# Tuning a minibinder against a DUF2442 protein

The surface covered by this minibinder combined a small hydrophobic patch, an acidic stretch of loop and strand, and an exposed histidine. It belonged to a DUF2442 domain-containing protein from Rhodoplanes serenus, and the sequence used may be just one domain.

Target: MTAGTLHIVAAEPVLHGVLKLTWDDGYEGIVDLRGIMAHGDIFTPLRDPASFKTVHVSPFGHSIYWGEEGDETVDFGCDRLRDLAEQQAALLARAS

Starting binder: GALERVQFRVPGLPDPRLVAPDLAVIRRVLERAEAAAPGLTFELRPSEEQGREFVVILTVPEGTDVDYLVATLKRDARRRLRAQ

Predicted starting complex, target first:
């Protein structure tokens, strides 16, 4: 991995709006999307619990997505997700 | 006011010979956003990573709902790429 981007290798829904993600450096992080998905028509598919569970990792791990490959309704890039995971973990550590 | 910089990626179509056509489609989506949104500017370039993506760097006013904006731009770009 020489491009400076860490790619997603696994995505597991753990609660509605919350995912456990694994990156190719072995890092596992929890990402809470509830604040982001609460607003905006584009995030409507995420607000349905059954639809949220259908999350996929893109073929090269550049993103996670919902909907059909090639006609994704929503996606999040691996860079943004890693930043969120680390930020949210740091906030939880300070709150403890 | 103050500006912030946001980077995201848009996947291209699988055929490596489509770099220039894909770039043109994505540029048009970004140009429309630039025209419609005061303070928005962009950079766009292809990436050499496997799975060929296009890198977009937006400059936007501080306080912009960047996750909403990026999600919308990605969806618009995907739909136009797949429609060509």
């Amino acid at each position: 991995m020489t491009a400076g981007t860490l790619h997603i290798v696994a995505a597991e829904p753990v609660l509605h709006g919350v995912l456990k993600l694994t990156w190719d450096d072995g890092y596992e992080g929890i990402v809470d999307l509830r604040g982001i998905m609460a607003h905006g028509d584009i995030f409507t598919p995420l607000r349905d619990p059954a639809s949220f569970k259908t999350v996929h990792v893109s073929p090269f791990g550049h993103s996670i997505y919902w909907g059909e490959e090639g006609d994704e309704t929503v996606d999040f890039g691996c860079d943004r997700l890693r930043d969120l995971a680390e930020q949210q973990a740091a906030l939880l550590a300070r709150a403890s | 006011g103050a500006l912030e910089r946001v980077q995201f990626r848009v996947p291209g179509l699988p055929d490596p010979r489509l770099v220039a056509p894909d770039l043109a489609v994505i540029r048009r989506v970004l140009e429309r956003a630039e025209a419609a949104a005061p303070g928005l500017t962009f950079e766009l370039r292809p990436s050499e990573e496997q799975g060929r993506e296009f890198v977009v760097i937006l400059t936007v006013p501080e306080g912009t709902d960047v996750d909403y904006l990026v999600a919308t731009l990605k969806r618009d770009a995907r739909r136009r790429l797949r429609a060509q």

The binder's second helix lay across target I42 and F43 and reached the acids E72 and D75, while its strands and a loop approached target T5 and H62. Every structure and outcome here was computed, not measured. Each trial mutated the baseline, the best design up to that point.

## 1. K74Q

Binder K74, on the second helix, formed a salt bridge with target D75. The predicted interaction suffered with K74Q. Glutamine found no lasting partner, and the binder docked differently. A neutral amide cannot replace a charge pair, which probably helped position the helix.

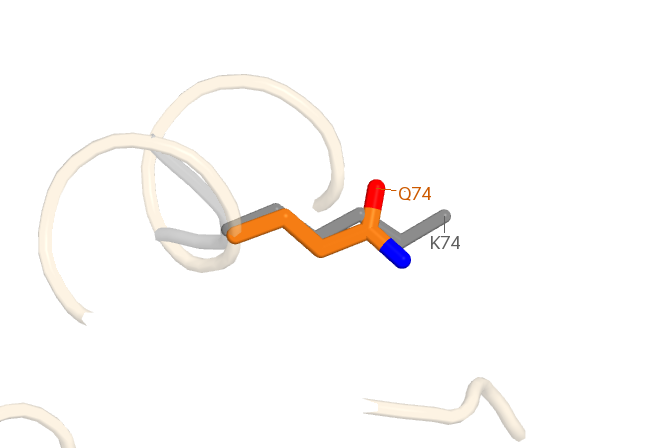
K74Q with the old binder overlaid on the new pose and no target residue near enough to draw; close-ups show old side chains in gray, new ones in orange and target residues in blue. Here and below, any dashes link polar atoms that lie close in one sampled model; some don't hold up in repeat predictions, and the text doesn't count them.

## 2. E53R/Y68M/R75L/R78H

Strand residue E53 hydrogen-bonded to target H62. On the helix, Y68 covered target G40, I42 and F43, R75 leaned against I42, and R78 paired with E72 and D75. Introduced together, these mutations compromised predicted affinity.

The binder moved, and although M68 and L75 kept their hydrophobic contacts, R53 lost the histidine and H78 only grazed target D71. Histidine is shorter than arginine and mostly uncharged, so the missing salt bridges were a plausible cause.

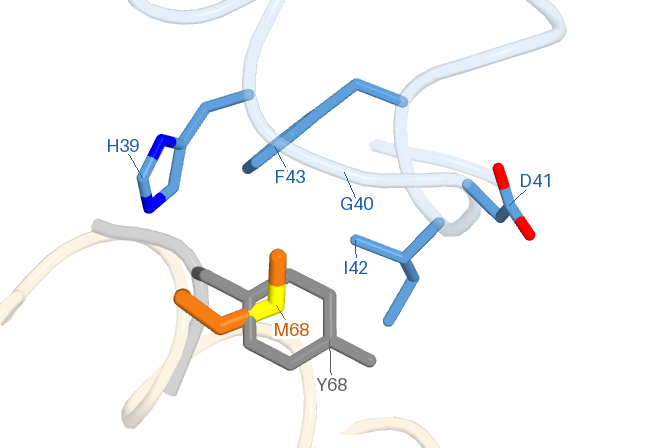
Y68M beside target H39, G40, I42 and F43.

## 3. A71L

Helix residue A71 rested against target I42 and F43. The A71L form performed worse than the baseline in the prediction. Leucine kept those neighbors and added target V74, so lost contacts did not explain the result. Perhaps a small side chain let the helix sit more comfortably.

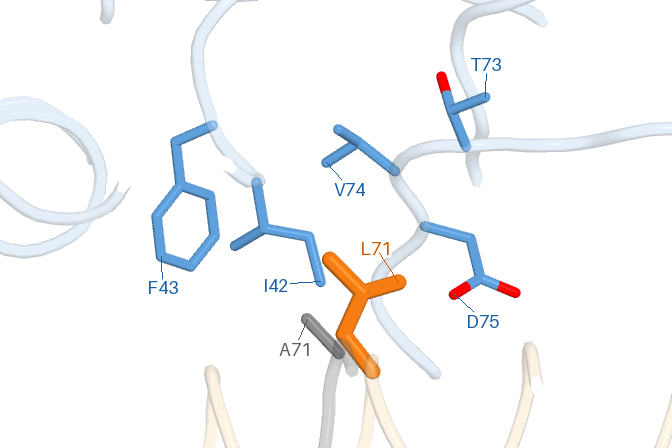
A71L among target I42, F43 and V74.

## 4. Q50N/R52N/R75Q/R82V

Loop residue Q50 touched target F60 and made a backbone hydrogen bond to H62, while R52 had no regular partner. R75 met target I42, and R82 bonded to the backbone of G70. With these mutations, engagement was predicted to be impaired.

Q75 still reached I42 and N52 stayed free, but N50 scarcely met H62 and V82 lost contact. The shorter side chains may have loosened both ends of the interface.

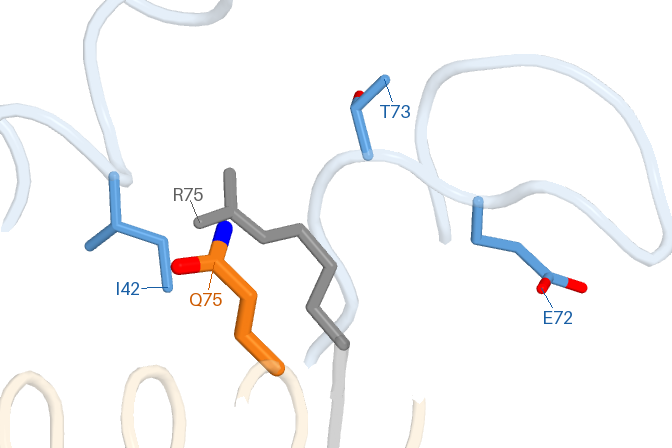
R75Q near target I42, E72 and T73.

## 5. R9L/A71L/R75K

R9, on the first strand, hydrogen-bonded to target T5, while A71 and R75 met the hydrophobic patch. Here the mutations sharply lowered predicted binding, leaving no reliable docking arrangement. A71L had already been unfavorable alone, and the other changes may have compounded it.

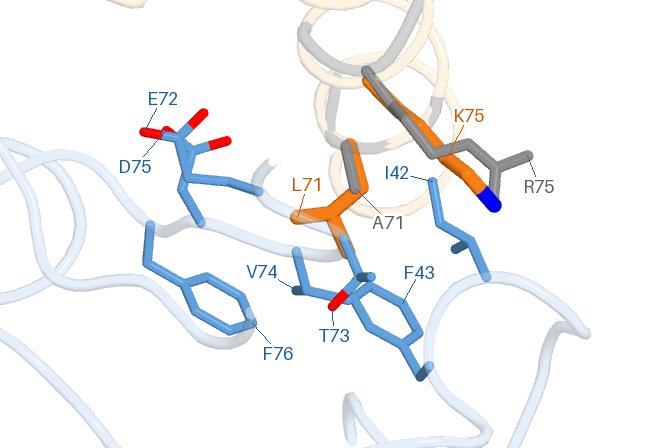
A71L/R75K overlaid on the baseline pose near target I42 and F43.

## 6. E49W

Loop residue E49 hydrogen-bonded to target T5 and H7 and touched H62. The modelled interaction was essentially unaffected by E49W, and the baseline stayed. Tryptophan made no persistent contact, suggesting that the glutamate's bonds had contributed little, as is common for exposed polar contacts competing with water.

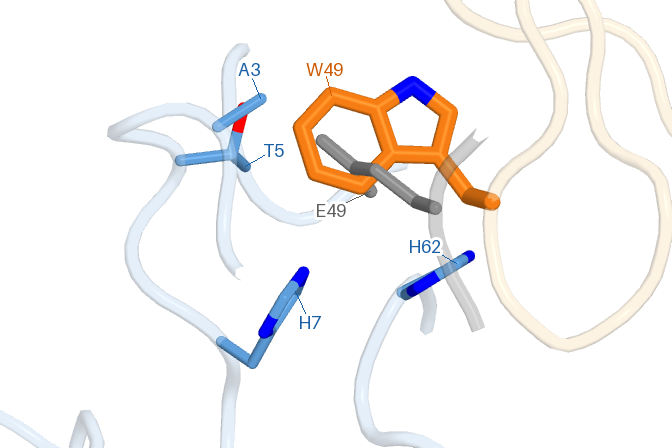
E49W with target T5, H7 and H62.

## 7. Q7Y/R9E/I57T

All three positions lay on strands. Q7 brushed target D79, R9 bonded to T5, and I57 had no lasting contact. Introduced into the binder, the set improved predicted affinity and became the baseline.

Y7 lay against target D79 and hydrogen-bonded to it, while E9 touched H62 and bonded to S63. T57 stayed clear. As the binder resettled, its R52 replaced E53 at target H62. Tyrosine's broad ring and hydroxyl may have suited this polar edge, though no mutation was isolated.

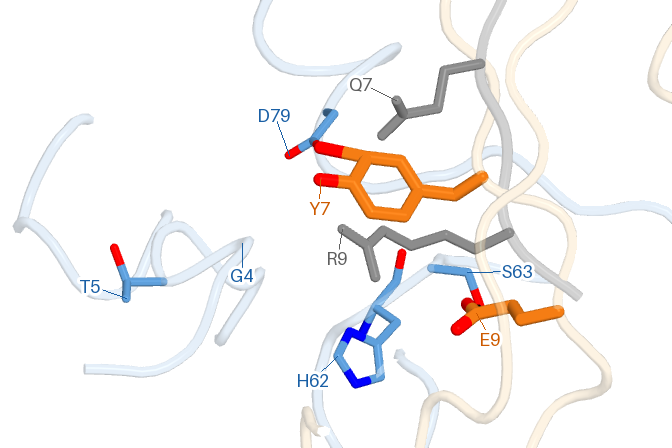
Q7Y/R9E near target H62, S63 and D79.

## 8. E9R/L13E/R75L

E9 contacted target H62 and S63, loop residue L13 rested against E69, and R75 met I42. Against the target, this form was predicted to perform worse than the baseline.

In an altered orientation, R9 paired with target E69 and L75 kept I42, but E13 lost contact and binder Y7 gave up its bond to D79. Placing glutamate beside the target's acidic loop may have caused repulsion.

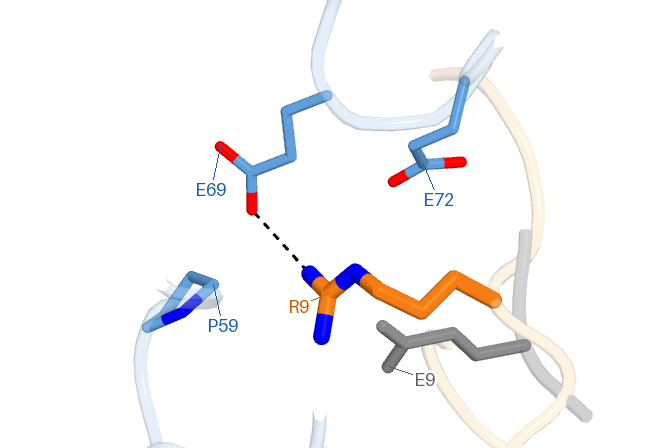
E9R near target P59, E69 and E72, with the old binder overlaid on the new pose.

## 9. L13P/R52F/Y68F/R79Q

L13 touched target E69, R52 bonded to H62, Y68 covered G40 and I42, and helix residue R79 met D71. Taking on these mutations was expected to impair engagement.

F68 retained the tyrosine's neighbors, but P13, F52 and Q79 all came away as the binder moved. Removing two arginines facing an acidic target was a possible cause, as was proline's constraint on the loop.

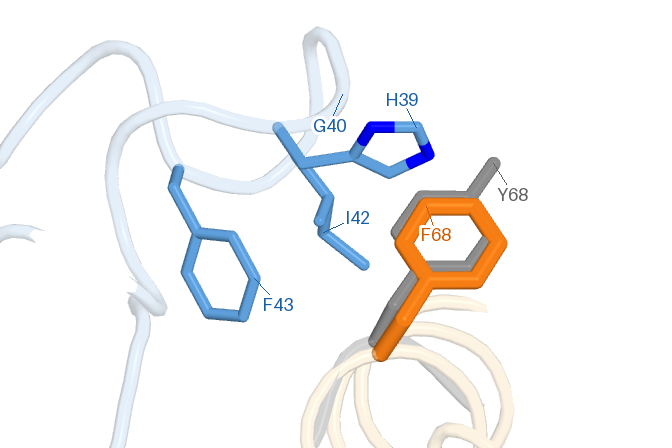
Y68F beside target G40, I42 and F43.

## 10. E49I/R52Q/R82Q

E49 contacted target H7 and H62, R52 bonded to H62, and R82 now formed a salt bridge with D71. Here the mutations lowered computed binding.

I49 touched target G4, Q52 stayed against H62 without a hydrogen bond, and Q82 retained only G70. Since position 49 had tolerated tryptophan, the lost arginine interactions seemed the likelier explanation.

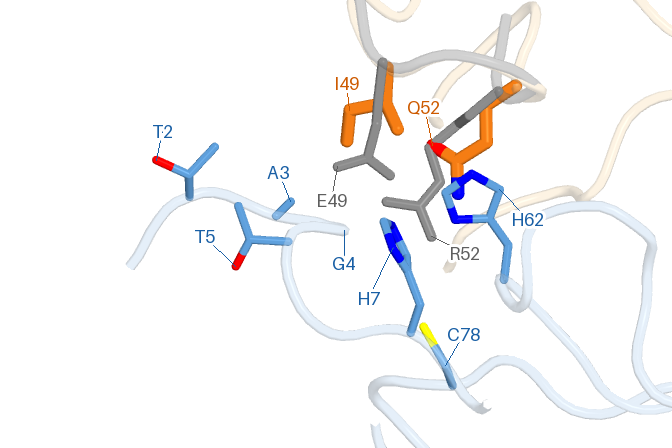
E49I/R52Q near target G4, H7 and H62.

## 11. Y7R/L13E/A71N/R78D

Y7 bonded to target D79, L13 touched E69, and A71 sat against I42 and F43. R78 gripped the target's T73 backbone and D75. The predicted interaction suffered severely, and the binder could not be placed with confidence.

The chemistry suggested several problems: two new acids faced an acidic surface, and a polar amide faced the hydrophobic patch.

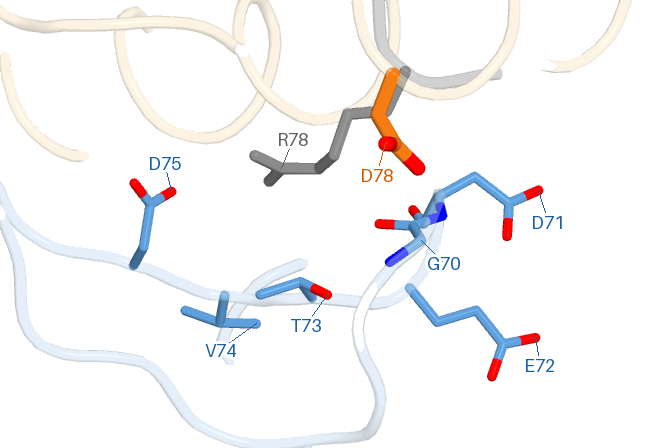
R78D overlaid on the baseline pose near target D71, E72, T73 and D75.

## 12. L13I/E49I/R78Q/R79K

L13 met target E69, E49 contacted H7 and H62, R78 held T73 and D75, and R79 touched D71. Together, the mutations badly compromised predicted affinity.

Neither isoleucine kept a partner, and Q78 only skimmed target T73. K79 gained a salt bridge with target E72, but that apparently could not make up for the losses, particularly the pairing with D75.

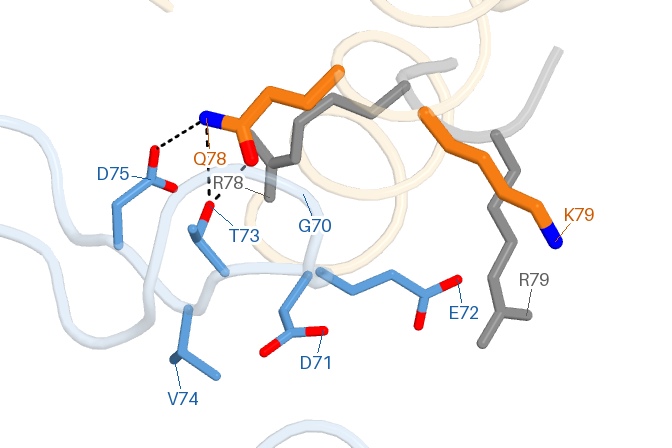
R78Q/R79K beside the target stretch from G70 to D75.

## 13. E49M/D67Y/R78F

E49 contacted target H7 and H62. On the helix, D67 touched target I36 and paired with R80, while R78 paired with D75. This form performed far worse than the baseline in the prediction, yielding no trustworthy complex. Aromatic rings could supply neither salt bridge, probably leaving the helix poorly anchored.

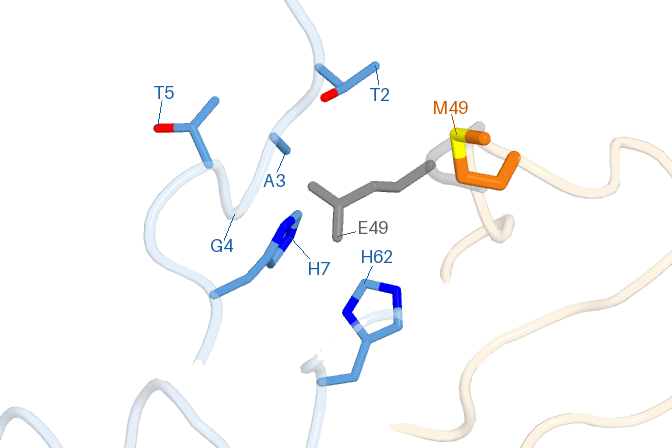
E49M overlaid on the baseline pose near target T5, H7 and H62.

## 14. V6T/E9R/V60I/R75L

Strand residues V6 and V60 had no regular target contacts. E9 met target H62 and S63, and R75 leaned against I42. With this set, engagement was predicted to be enhanced, and it became the baseline.

L75 kept target I42, a natural partner for leucine, while T6, R9 and I60 made no lasting contacts. The binder adjusted, bringing Y7 against target H62 and R78 to the E72 backbone. E9R/R75L had also appeared in trial 8, so the difference presumably lay in keeping L13 or adding V6T/V60I.

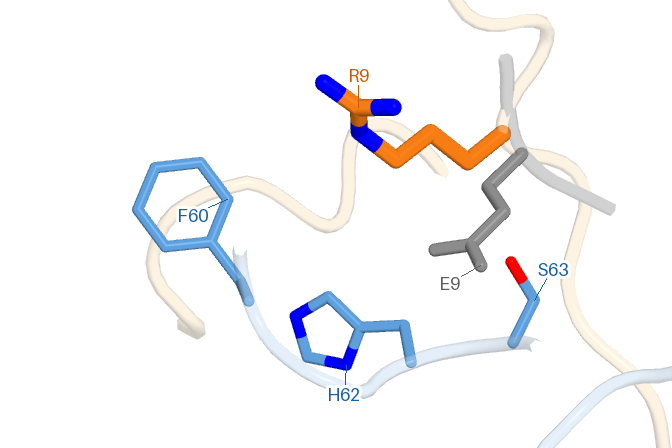
E9R with target F60, H62 and S63.

## 15. R5V/E49S/R52E

R5, on the first strand, formed a salt bridge with target D79. E49 touched H62, and R52 had no consistent partner. Here the mutations greatly lowered predicted binding, and no dependable docking emerged. Losing the salt bridge while making the binder more negative may have been costly against this acidic surface.

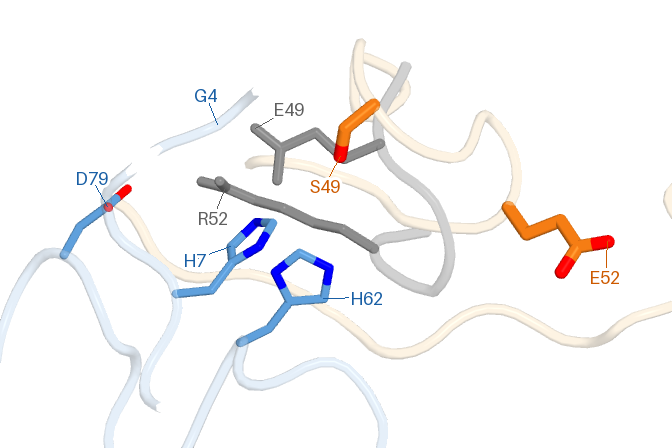
E49S/R52E overlaid on the baseline pose near target H7, H62 and D79.

## 16. P11E/D65L/L75I

Loop residue P11 rested against target G70 and E72, D65 grazed H39, and L75 met I42. The modelled interaction suffered heavily, leaving the binder's placement uncertain. Glutamate might have been repelled by the acidic loop, and isoleucine suits helices less well than leucine, but no contacts were available to check either idea.

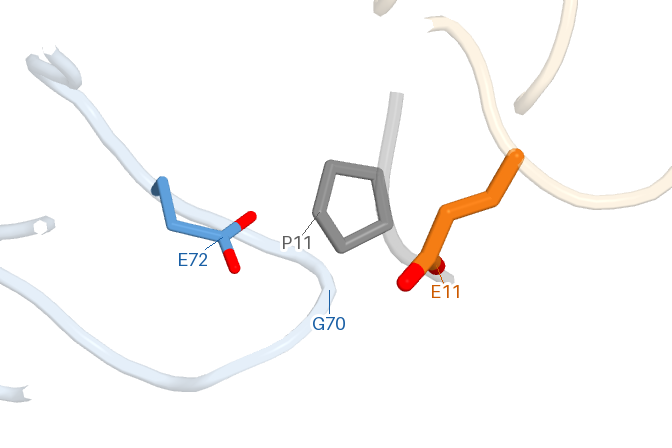
P11E overlaid on the baseline pose beside target G70 and E72.

## 17. P11E/G12A/V66L/Y68Q

P11 met target G70 and E72, while neighboring G12 had no regular contact. On the helix, V66 brushed target R80, and Y68 covered G40, I42 and F43. Introduced together, the mutations compromised predicted affinity.

The binder moved, with E11 bonding to target S58, A12 grazing E72 and L66 settling against R80. However, Q68 only skimmed the hydrophobic patch, and binder R5 and Y7 lost their holds on D79 and H62. Those losses probably outweighed the gains.

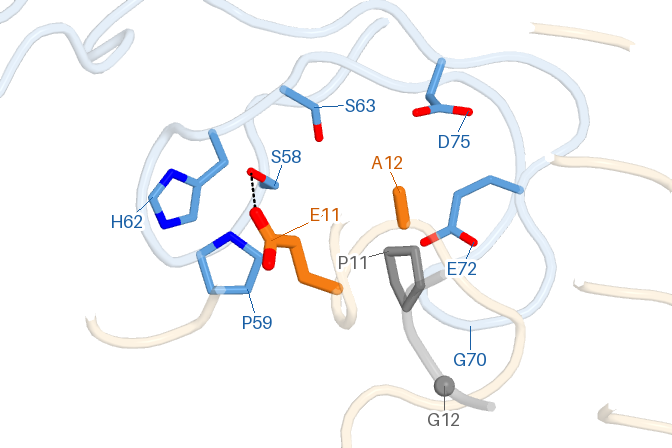
P11E/G12A near target S58, H62, G70 and E72.

## 18. V19L

V19, on the first helix, made no persistent contact with the target. The V19L form performed better than the baseline in the prediction and replaced it.

Leucine also stayed off the target. Elsewhere, binder G12 gained a backbone hydrogen bond with target G70, and Q50 left F60. The effect was presumably indirect, perhaps through the binder's internal packing.

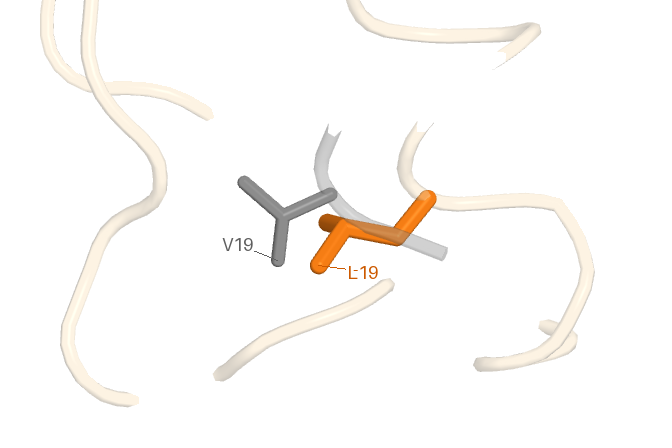
V19L, with no target residue near enough to draw.

## The resulting design

The best design came from trial 18 and carried V6T/Q7Y/V19L/I57T/V60I/R75L, with position 9 back to arginine. It had a confidently modelled interface and was predicted to bind far better than the start.

Final binder: GALERTYFRVPGLPDPRLLAPDLAVIRRVLERAEAAAPGLTFELRPSEEQGREFVVTLTIPEGTDVDYLVATLKLDARRRLRAQ

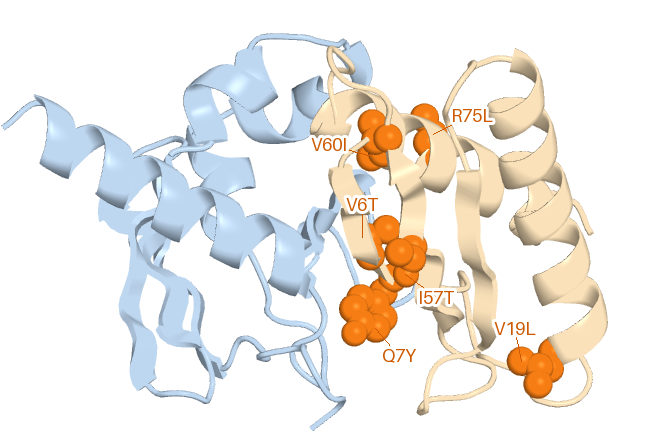
The whole complex, with the target in pale blue, the binder in pale orange and side chains that differ from the start as orange spheres.

## What this target wants

The predictions favored a helix with a hydrophobic center and charged flanks. Binder Y68, a small A71 and L75 covered the patch around target I42 and F43. Beside them, D67 paired with target R80, K74 and R78 with D75, and R82 with D71. Single mutations supported keeping lysine at 74 and alanine at 71. Every variant replacing R78 also fared worse, though always with other changes.

Outside the helix, the favored design offered positive charges to the target's acids, with R5 meeting D79, R9 meeting E72 and R52 meeting E69. Binder Y7, E48 and E53 surrounded target H62, although contacts there varied between designs, and position 49 tolerated a very different side chain.

The predictions argued against extra bulk at binder position 71, removing the helix's salt bridges, and placing acids at 11, 13 or 78 near the target's acidic loop. They also favored looking beyond the interface, since leucine at 19 helped without touching the target.